Mutating a minibinder against an Asp23/Gls24 family protein

Our target was an Asp23/Gls24 family envelope stress response protein from Eubacteriales, with this sequence: MAQKNQYNAYTIYDDHTTGTVQIADEVAATIVALAATEVEGVASLGGNITHEKAARAGARALAKGVKAEITEGVISVRLIIIMKYGYNIPETTIKVQEKVKSALETMIGLEVAEVNVSVADVALDNDK

The binder started out as: SKEEQIKIIVNLLTNLAMEYLRAAGKLEKAEKRFEEAGSEEAKEEAREEIEELKEEMKELLEDFREALKELKEVEAQ

Predicted starting complex, target first:
């Protein structure tokens, strides 16, 4: 079955090369998750991925909160975050975009086309 | 095996990324302390931390990029 809807935009490569891009996507998604959850005001990613979990989450768990699409050396990122209570959402999402973009450019050398941040929820401040 | 080598390198890349981004967070905080310092002593302490973190980050990034190159070579086999 030839499914083209998510194939090249979701998986490894912007072309036909396999293997290398699949692993780079996992590493890129991990970097995105680590960078995003480092931002003050982010409690976790979608799928309950906290900063401490991000490095060991693996591709399947990360996919619940991070989608990375690499095409011709350019990456587009979609993030789902859970905010901590009491933080300014626009300011926090801008910081997430900046941290994720900087991390991908510096560490992997990809050009970042966009970082879309969606806020799915706000955590309660009384929650331990 | 090739698959085992790949897994080891991916684990290394993940750990290096974690340490790099952790240091980057510390650097941001140290830079803020430098900017907000109320004394020359506090500025000097922050400056020293900034320099140490920048050197640590440089080394981590070099290791990360080397591991990424190794990964590409192993996968190309």
């Amino acid at each position: 079955m030839a499914q083209k809807n998510q194939y090249n935009a979701y998986t490894i490569y912007d072309d036909h090369t396999t293997g290398t891009v699949q692993i780079a996507d996992e590493v890129a998604a991990t970097i995105v998750a680590l960078a995003a959850t480092e931002v003050e005001g982010v409690a976790s990613l979608g799928g309950n991925i906290t900063h401490e979990k991000a490095a060991r989450a693996g591709a399947r768990a990360l996919a619940k909160g991070v989608k990375a699409e690499i095409t011709e050396g350019v990456i587009s990122v979609r993030l789902i975050i859970i905010m901590k209570y009491g933080y300014n959402i626009p300011e926090t999402t801008i910081k997430v975009q900046e941290k994720v973009k900087s991390a991908l450019e510096t560490m992997i050398g990809l050009e970042v086309a966009e970082v879309n941040v969606s806020v799915a929820d706000v955590a309660l401040d009384n929650d331990k | 095996s090739k698959e085992e080598q790949i897994k080891i390198i991916v684990n290394l890349l993940t750990n290096l990324a974690m340490e790099y981004l952790r240091a980057a967070g510390k650097l941001e905080k140290a830079e803020k302390r430098f900017e907000e310092a109320g004394s020359e002593e506090a500025k000097e302490e922050a400056r020293e931390e900034i320099e140490e973190l920048k050197e640590e980050m440089k080394e981590l990034l070099e290791d990360f990029r080397e591991a990424l190159k190794e990964l590409k070579e192993v996968e190309a086999q």

Every structure and every change in binding was computed, not measured.

With R65Q and K72R, the binder was expected to bind more tightly. On its second helix, Arg65 had made a hydrogen bond to the backbone of the target's Thr106, whereas Gln65 only grazed that residue and neighboring Met107. Binder position 72 had no steady contact before or after, but Val10, on the first helix, gained packing against the target's Val27. These contacts offered no clear explanation. Both mutations were carried forward.

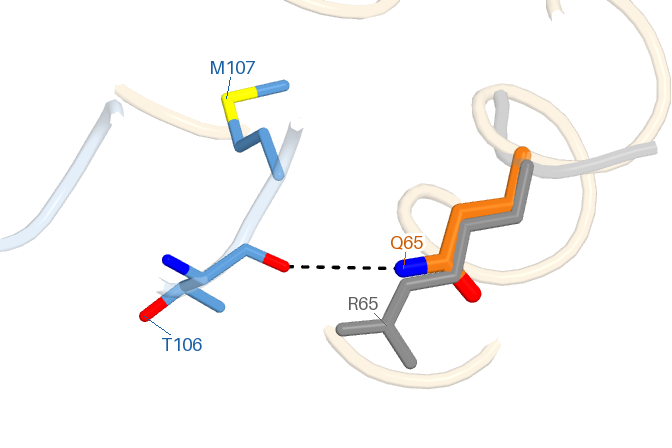
R65Q, with the old side chain in gray, the new one in orange, and the target's Thr106 and Met107 in blue. Each close-up shows one of several predicted models, with close polar atoms joined by dashes; the text counts only contacts that most of the models share.

The complex between the target and the I6G, F64V mutant was predicted to be far weaker than with the best design so far. The binder's Ile6 had rested against the target's Ile23, which glycine hardly reached. Binder Phe64 had covered the target's Ile31 and Met107, and valine kept only Met107. Both mutations removed hydrophobic surface, the likely cause, and neither was kept.

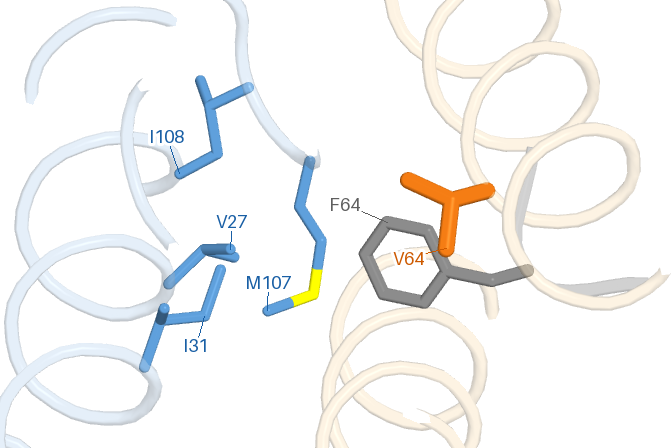
F64V beside the target's Val27, Ile31, Met107 and Ile108.

The F64E, Q65V mutant bound far worse, according to the prediction, and was dropped. It could not be placed reliably on the target, so there were no new contacts to read. A charged glutamate would plausibly be costly to bury in the greasy patch that the binder's Phe64 had occupied.

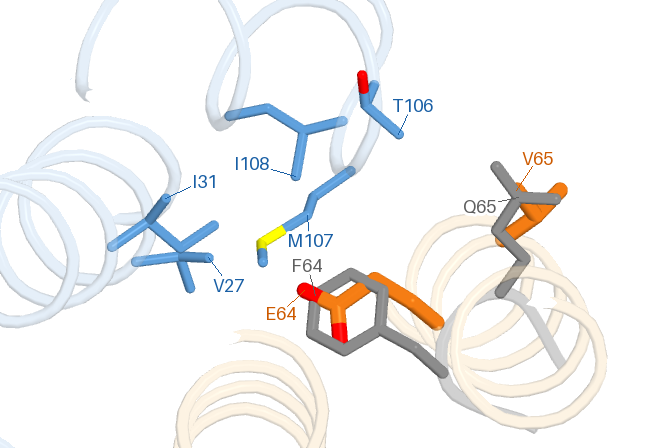
F64E and Q65V with the target's Val27, Ile31, Thr106, Met107 and Ile108.

Consider A17M with F64W, which greatly worsened modelled binding. The binder's Ala17 and Phe64 had both leaned on the target's Met107, one from each helix, and the mutant found no convincing docked position. Enlarging both side chains may have overcrowded that spot. The pair was discarded.

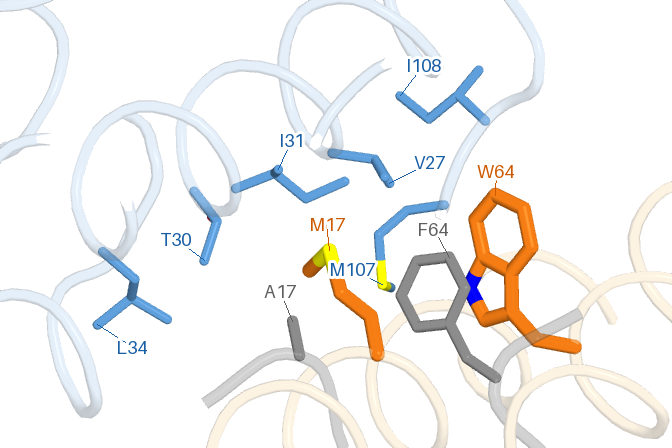
F64W and A17M near the target's Val27, Ile31, Leu34 and Met107.

Here's what M18A and A24S did to this binder: they raised its predicted affinity. On the first helix, Ala18 still sat against the target's Leu34, as methionine had, so a long side chain seemed unnecessary there. Binder Ser24 came just within reach of the target's Lys99, where alanine had made no steady contact, while binder Ala17 eased away from the target's Met107. A hydroxyl near lysine may have helped, but the mutations were not tested separately. Both stayed.

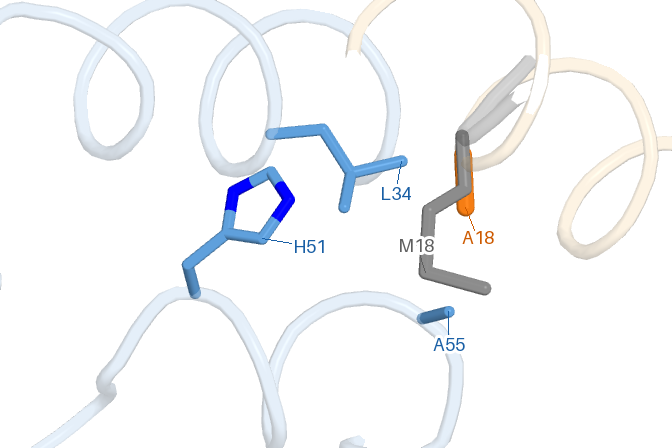
M18A beside the target's Leu34, His51 and Ala55.

With K26E and E75A, the binder was expected to bind about as tightly as the best design so far, which stayed in place. Binder position 26 had no steady partner with either charge. Near the end of the second helix, Glu75 had brushed the target's Asn8, Ile23 and Ala24, and alanine brushed only Ile23. The binder's Val10 also lost its packing on that isoleucine, at no evident net cost.

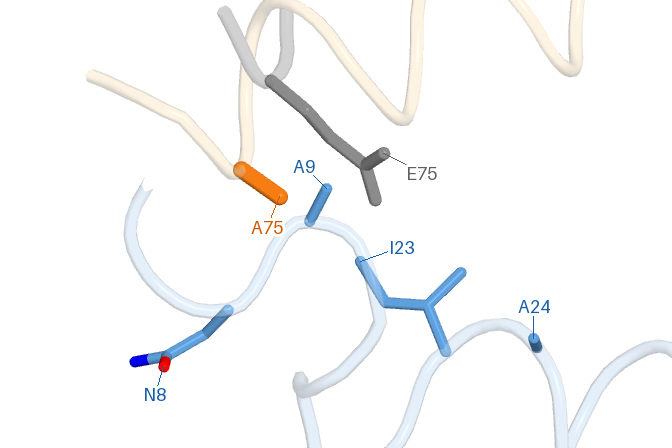
E75A near the target's Asn8, Ala9, Ile23 and Ala24.

The complex with the V10L, L21F, L68E, L71I mutant was computed to be weaker, and all four were left behind. Binder Phe21 kept leucine's contacts with the target's Leu34, Ala35 and Met107 and added Ile31 and Ala103. However, binder position 10 lost the target's Val27, position 71 loosened from the target's Ile23, and the salt bridge from binder Glu28 to target Lys99 disappeared. L68E also put a charge beside the target's hydrophobic Met107 and Ile108. Extra packing in one place apparently could not pay for the rest.

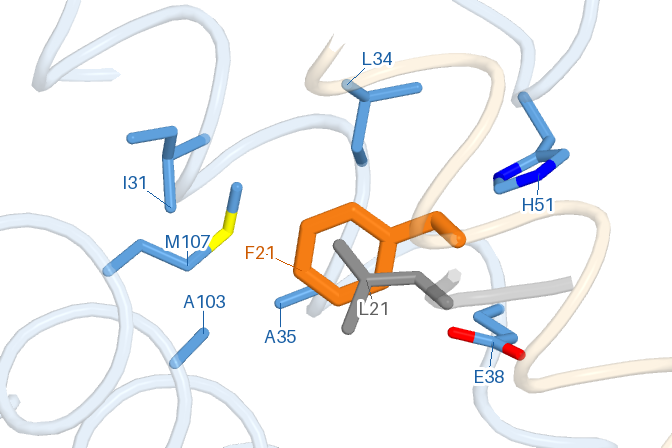
L21F among the target's Ile31, Leu34, Ala35, Ala103 and Met107.

The A17L, F64S mutant bound much more poorly in the modelling, with no trustworthy placement, and was set aside. Binder Phe64 had been nestled among the target's Val27, Ile31, Met107 and Ile108, a patch that small, polar serine would hardly fill. Binder Ala17 had lightly touched the target's Ile31, Leu34 and Met107, and leucine there evidently provided no rescue.

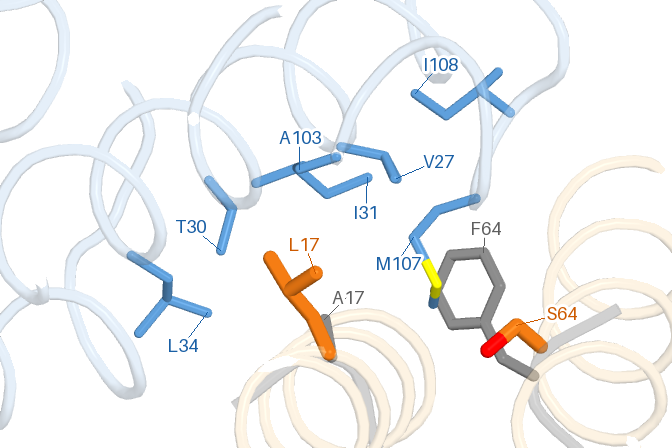
A17L and F64S with the target's Val27, Ile31, Leu34, Met107 and Ile108.

Consider V10M, G25T, E51K and K69R, which together improved predicted binding. Binder Gly25 had only skimmed the target's Glu38 and Lys99, but threonine, whose hydroxyl can both donate and accept, formed hydrogen bonds to both. Binder Met10 lay against the target's Glu26 and Val27, where valine had met Ile23 and Val27. Meanwhile, the binder's Leu13 and Phe64 lost their packing on that Val27, and its positions 51 and 69 remained without steady contacts. The hydrogen bonds were an attractive explanation, though unproven, and all four mutations went forward.

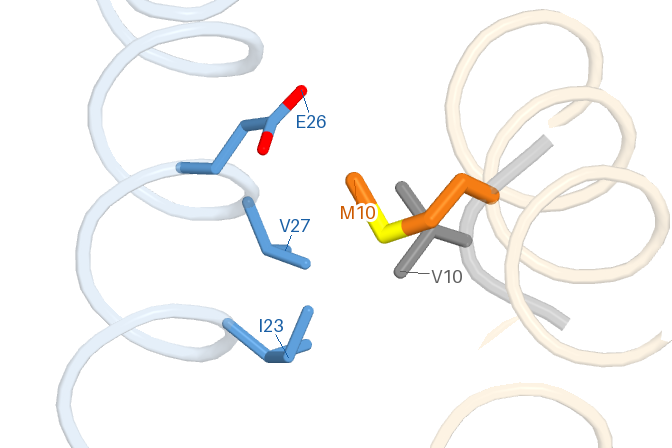
V10M beside the target's Ile23, Glu26 and Val27.

Here's what Y20L and F64L did: they sharply lowered computed affinity. The binder's Tyr20 had pressed on the target's Met107, and its Phe64 on the target's Ile31, Met107 and Ile108. With leucines in their place, no dependable complex emerged, suggesting that hydrophobic character alone could not replace both rings. Neither was retained.

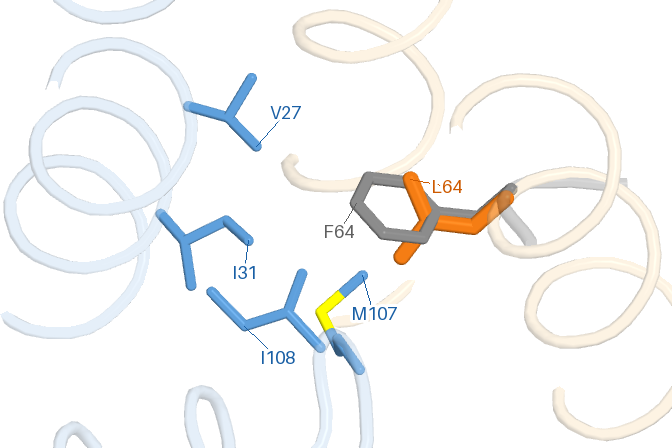
F64L, with the mutant laid onto the earlier design's pose, near the target's Val27, Ile31, Met107 and Ile108.

With I8A and E75A, the binder was expected to hold on about equally well, and the best design so far was unchanged. Binder position 8 had no steady contact either way. Position 75 traded the target's Ile23 for Thr11, hinting that this helix end did not depend on a particular partner.

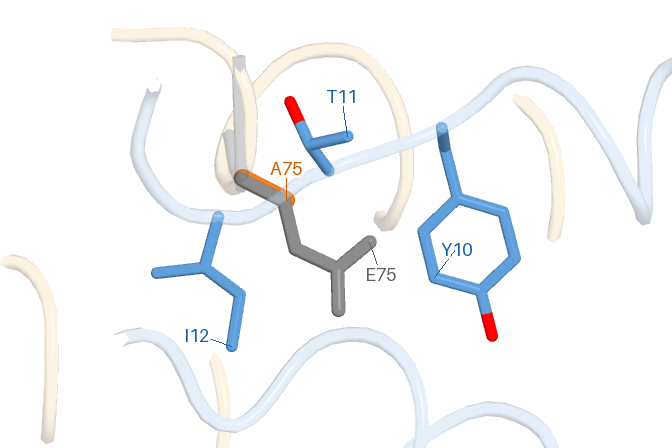
E75A, with the old binder laid onto the new pose, near the target's Tyr10, Thr11 and Ile12.

The complex with the Y20L, L71W mutant was predicted to be far weaker, and its geometry was left uncertain. Binder Tyr20 had contacted the target's Met107, and binder Leu71 the target's Ile23. Leucine at position 20 had now accompanied a large loss twice, but bulky tryptophan could also have disturbed the fit. This pair was dropped too.

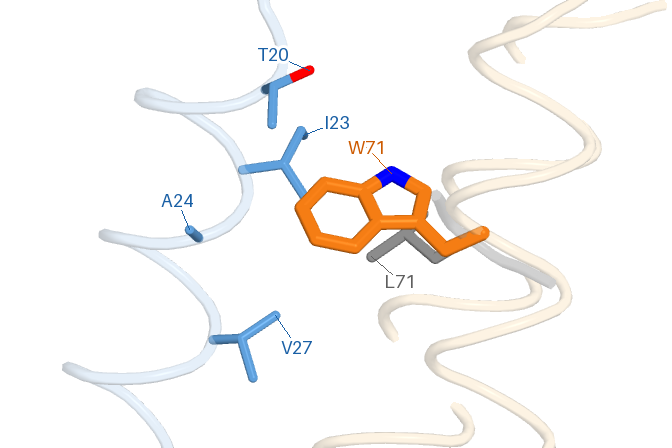
L71W, with the mutant laid onto the earlier design's pose, near the target's Thr20, Ile23, Ala24 and Val27.

The E4M, N15E mutant bound about equally, by prediction, and was not adopted. Neither of these positions on the binder's first helix engaged the target steadily before or after, which probably explained the indifference.

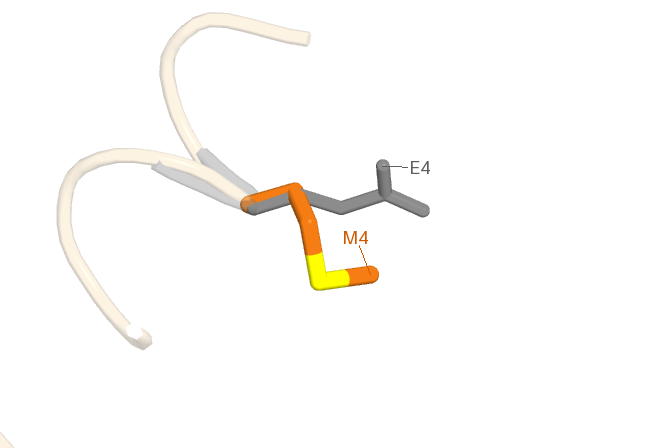
E4M, with no target residue close enough to be drawn.

Consider Y20F with F64A, which made modelled binding much worse and was rejected. Binder Phe20 kept tyrosine's contact with the target's Met107 and added Thr106. Binder Ala64, however, gave up the target's Ile31 and Ile108 and scarcely reached Met107. The missing ring at position 64 was therefore the likelier cause.

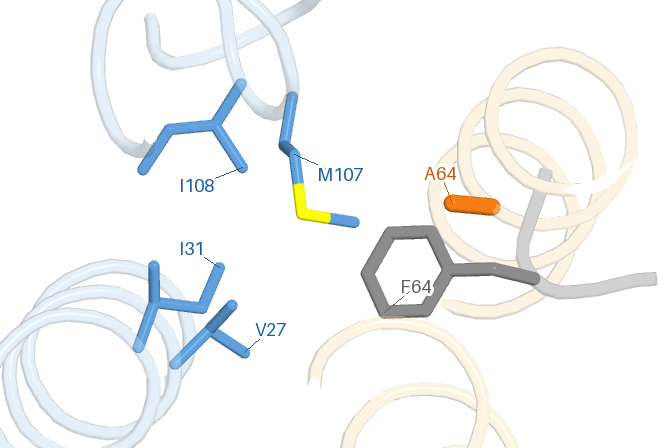
F64A beside the target's Val27, Ile31, Met107 and Ile108.

Here's what Y20N and F64I did: they lowered predicted affinity, though less severely. Both new side chains still met the target's Met107, and binder Gln65 gained a hydrogen bond to its backbone, but position 64 again lost the target's Ile31 and Ile108. Isoleucine may have replaced part of the ring's bulk without matching its reach. Neither mutation was kept.

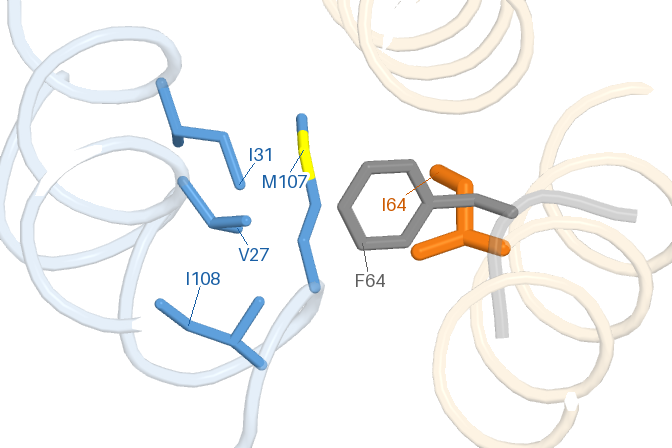
F64I beside the target's Val27, Ile31, Met107 and Ile108.

The complex with the L21Y, L61F mutant was computed to be far weaker, so the best design so far stood. Binder Phe61 preserved leucine's contacts with the target's Thr106 and Met107, but Tyr21 held only the target's Leu34, losing Ala35 and Met107. Nearby, the binder's Ser24 and Thr25 lost their hydrogen bonds to target Lys99, and its Ala18 came off target Leu34. The larger, more polar tyrosine may have displaced this stretch of the first helix, outweighing contacts gained elsewhere.

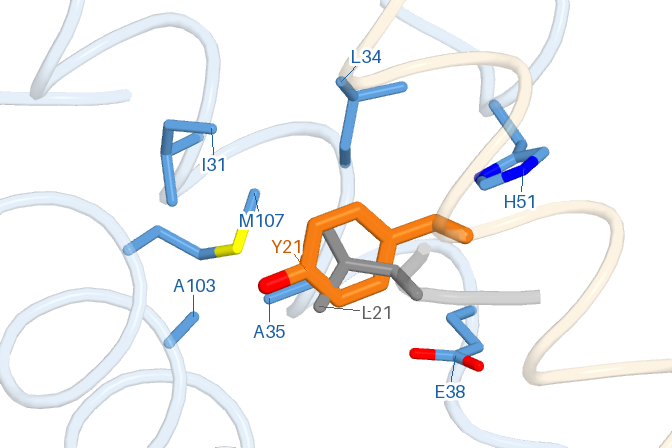
L21Y among the target's Ile31, Leu34, Ala35, Glu38 and Met107.

The T25Q, Q65L mutant bound far worse in the prediction and was discarded. Where binder Thr25 had bonded to the target's Glu38 and Lys99, glutamine bonded only to the backbone of Glu38. The binder's Ser24 also lost that lysine, although its Arg22 gained a backbone hydrogen bond with the glutamate. Binder position 65 touched the target only faintly either way, so I would suspect that glutamine was too long for the polar site.

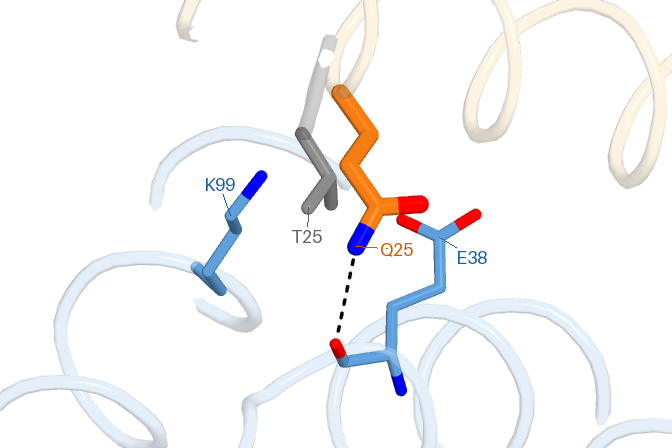
T25Q beside the target's Glu38 and Lys99.

Consider F64Y with E75A, which improved predicted binding, and both were kept. Binder Tyr64 stayed against the target's Met107 and Ile108 but no longer packed on Ile31. Binder Ala75 largely let go of the target's Ile23, while binder Met10 picked it up. E75A had twice appeared in neutral mutants, which pointed toward the tyrosine without isolating it. The ring was preserved, but the contacts did not explain the gain.

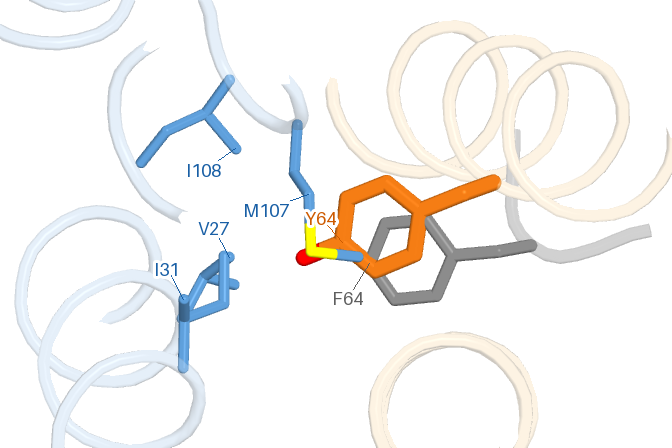
F64Y beside the target's Val27, Ile31, Met107 and Ile108.

That mutant was the best overall, with a confidently modelled interface and far better predicted binding than the starting design. It carried V10M, M18A, A24S, G25T, E51K, F64Y, R65Q, K69R, K72R and E75A, giving this sequence: SKEEQIKIIMNLLTNLAAEYLRASTKLEKAEKRFEEAGSEEAKEEAREEIKELKEEMKELLEDYQEALRELREVAAQ

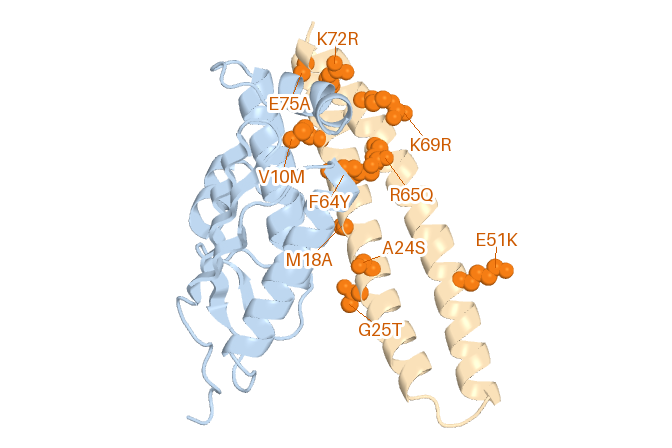
The whole final complex, with the target in pale blue, the binder in pale orange, and side chains that differ from the start as orange spheres.

So what did this target want? The predictions favored a hydrophobic face spanning both binder helices. Around the target's Thr106, Met107 and Ile108, that meant the binder's Tyr20, Leu61, Leu68 and, most consistently, a tyrosine or phenylalanine at position 64. The binder's Ile6, Met10 and Leu71 covered the target's Ile23, its Thr14 met the target's Thr30 and Ala55, and its Arg72 lay against the target's Asn8 and Ile12. A small Ala18 and an aliphatic Leu21 on the binder suited the surface around the target's Leu34.

Beside that face, the predictions favored short hydroxyl side chains at binder positions 24 and 25 and a glutamate at 28, all engaging the target's Lys99, with Thr25 also reaching the target's Glu38. They disfavored mutants with a nonaromatic residue or tryptophan at binder position 64, larger residues at 17, rings at 21, leucine at 20 or glutamine at 25. Each of those came with other mutations, so they are best taken as cautions about a position and not as separately established effects.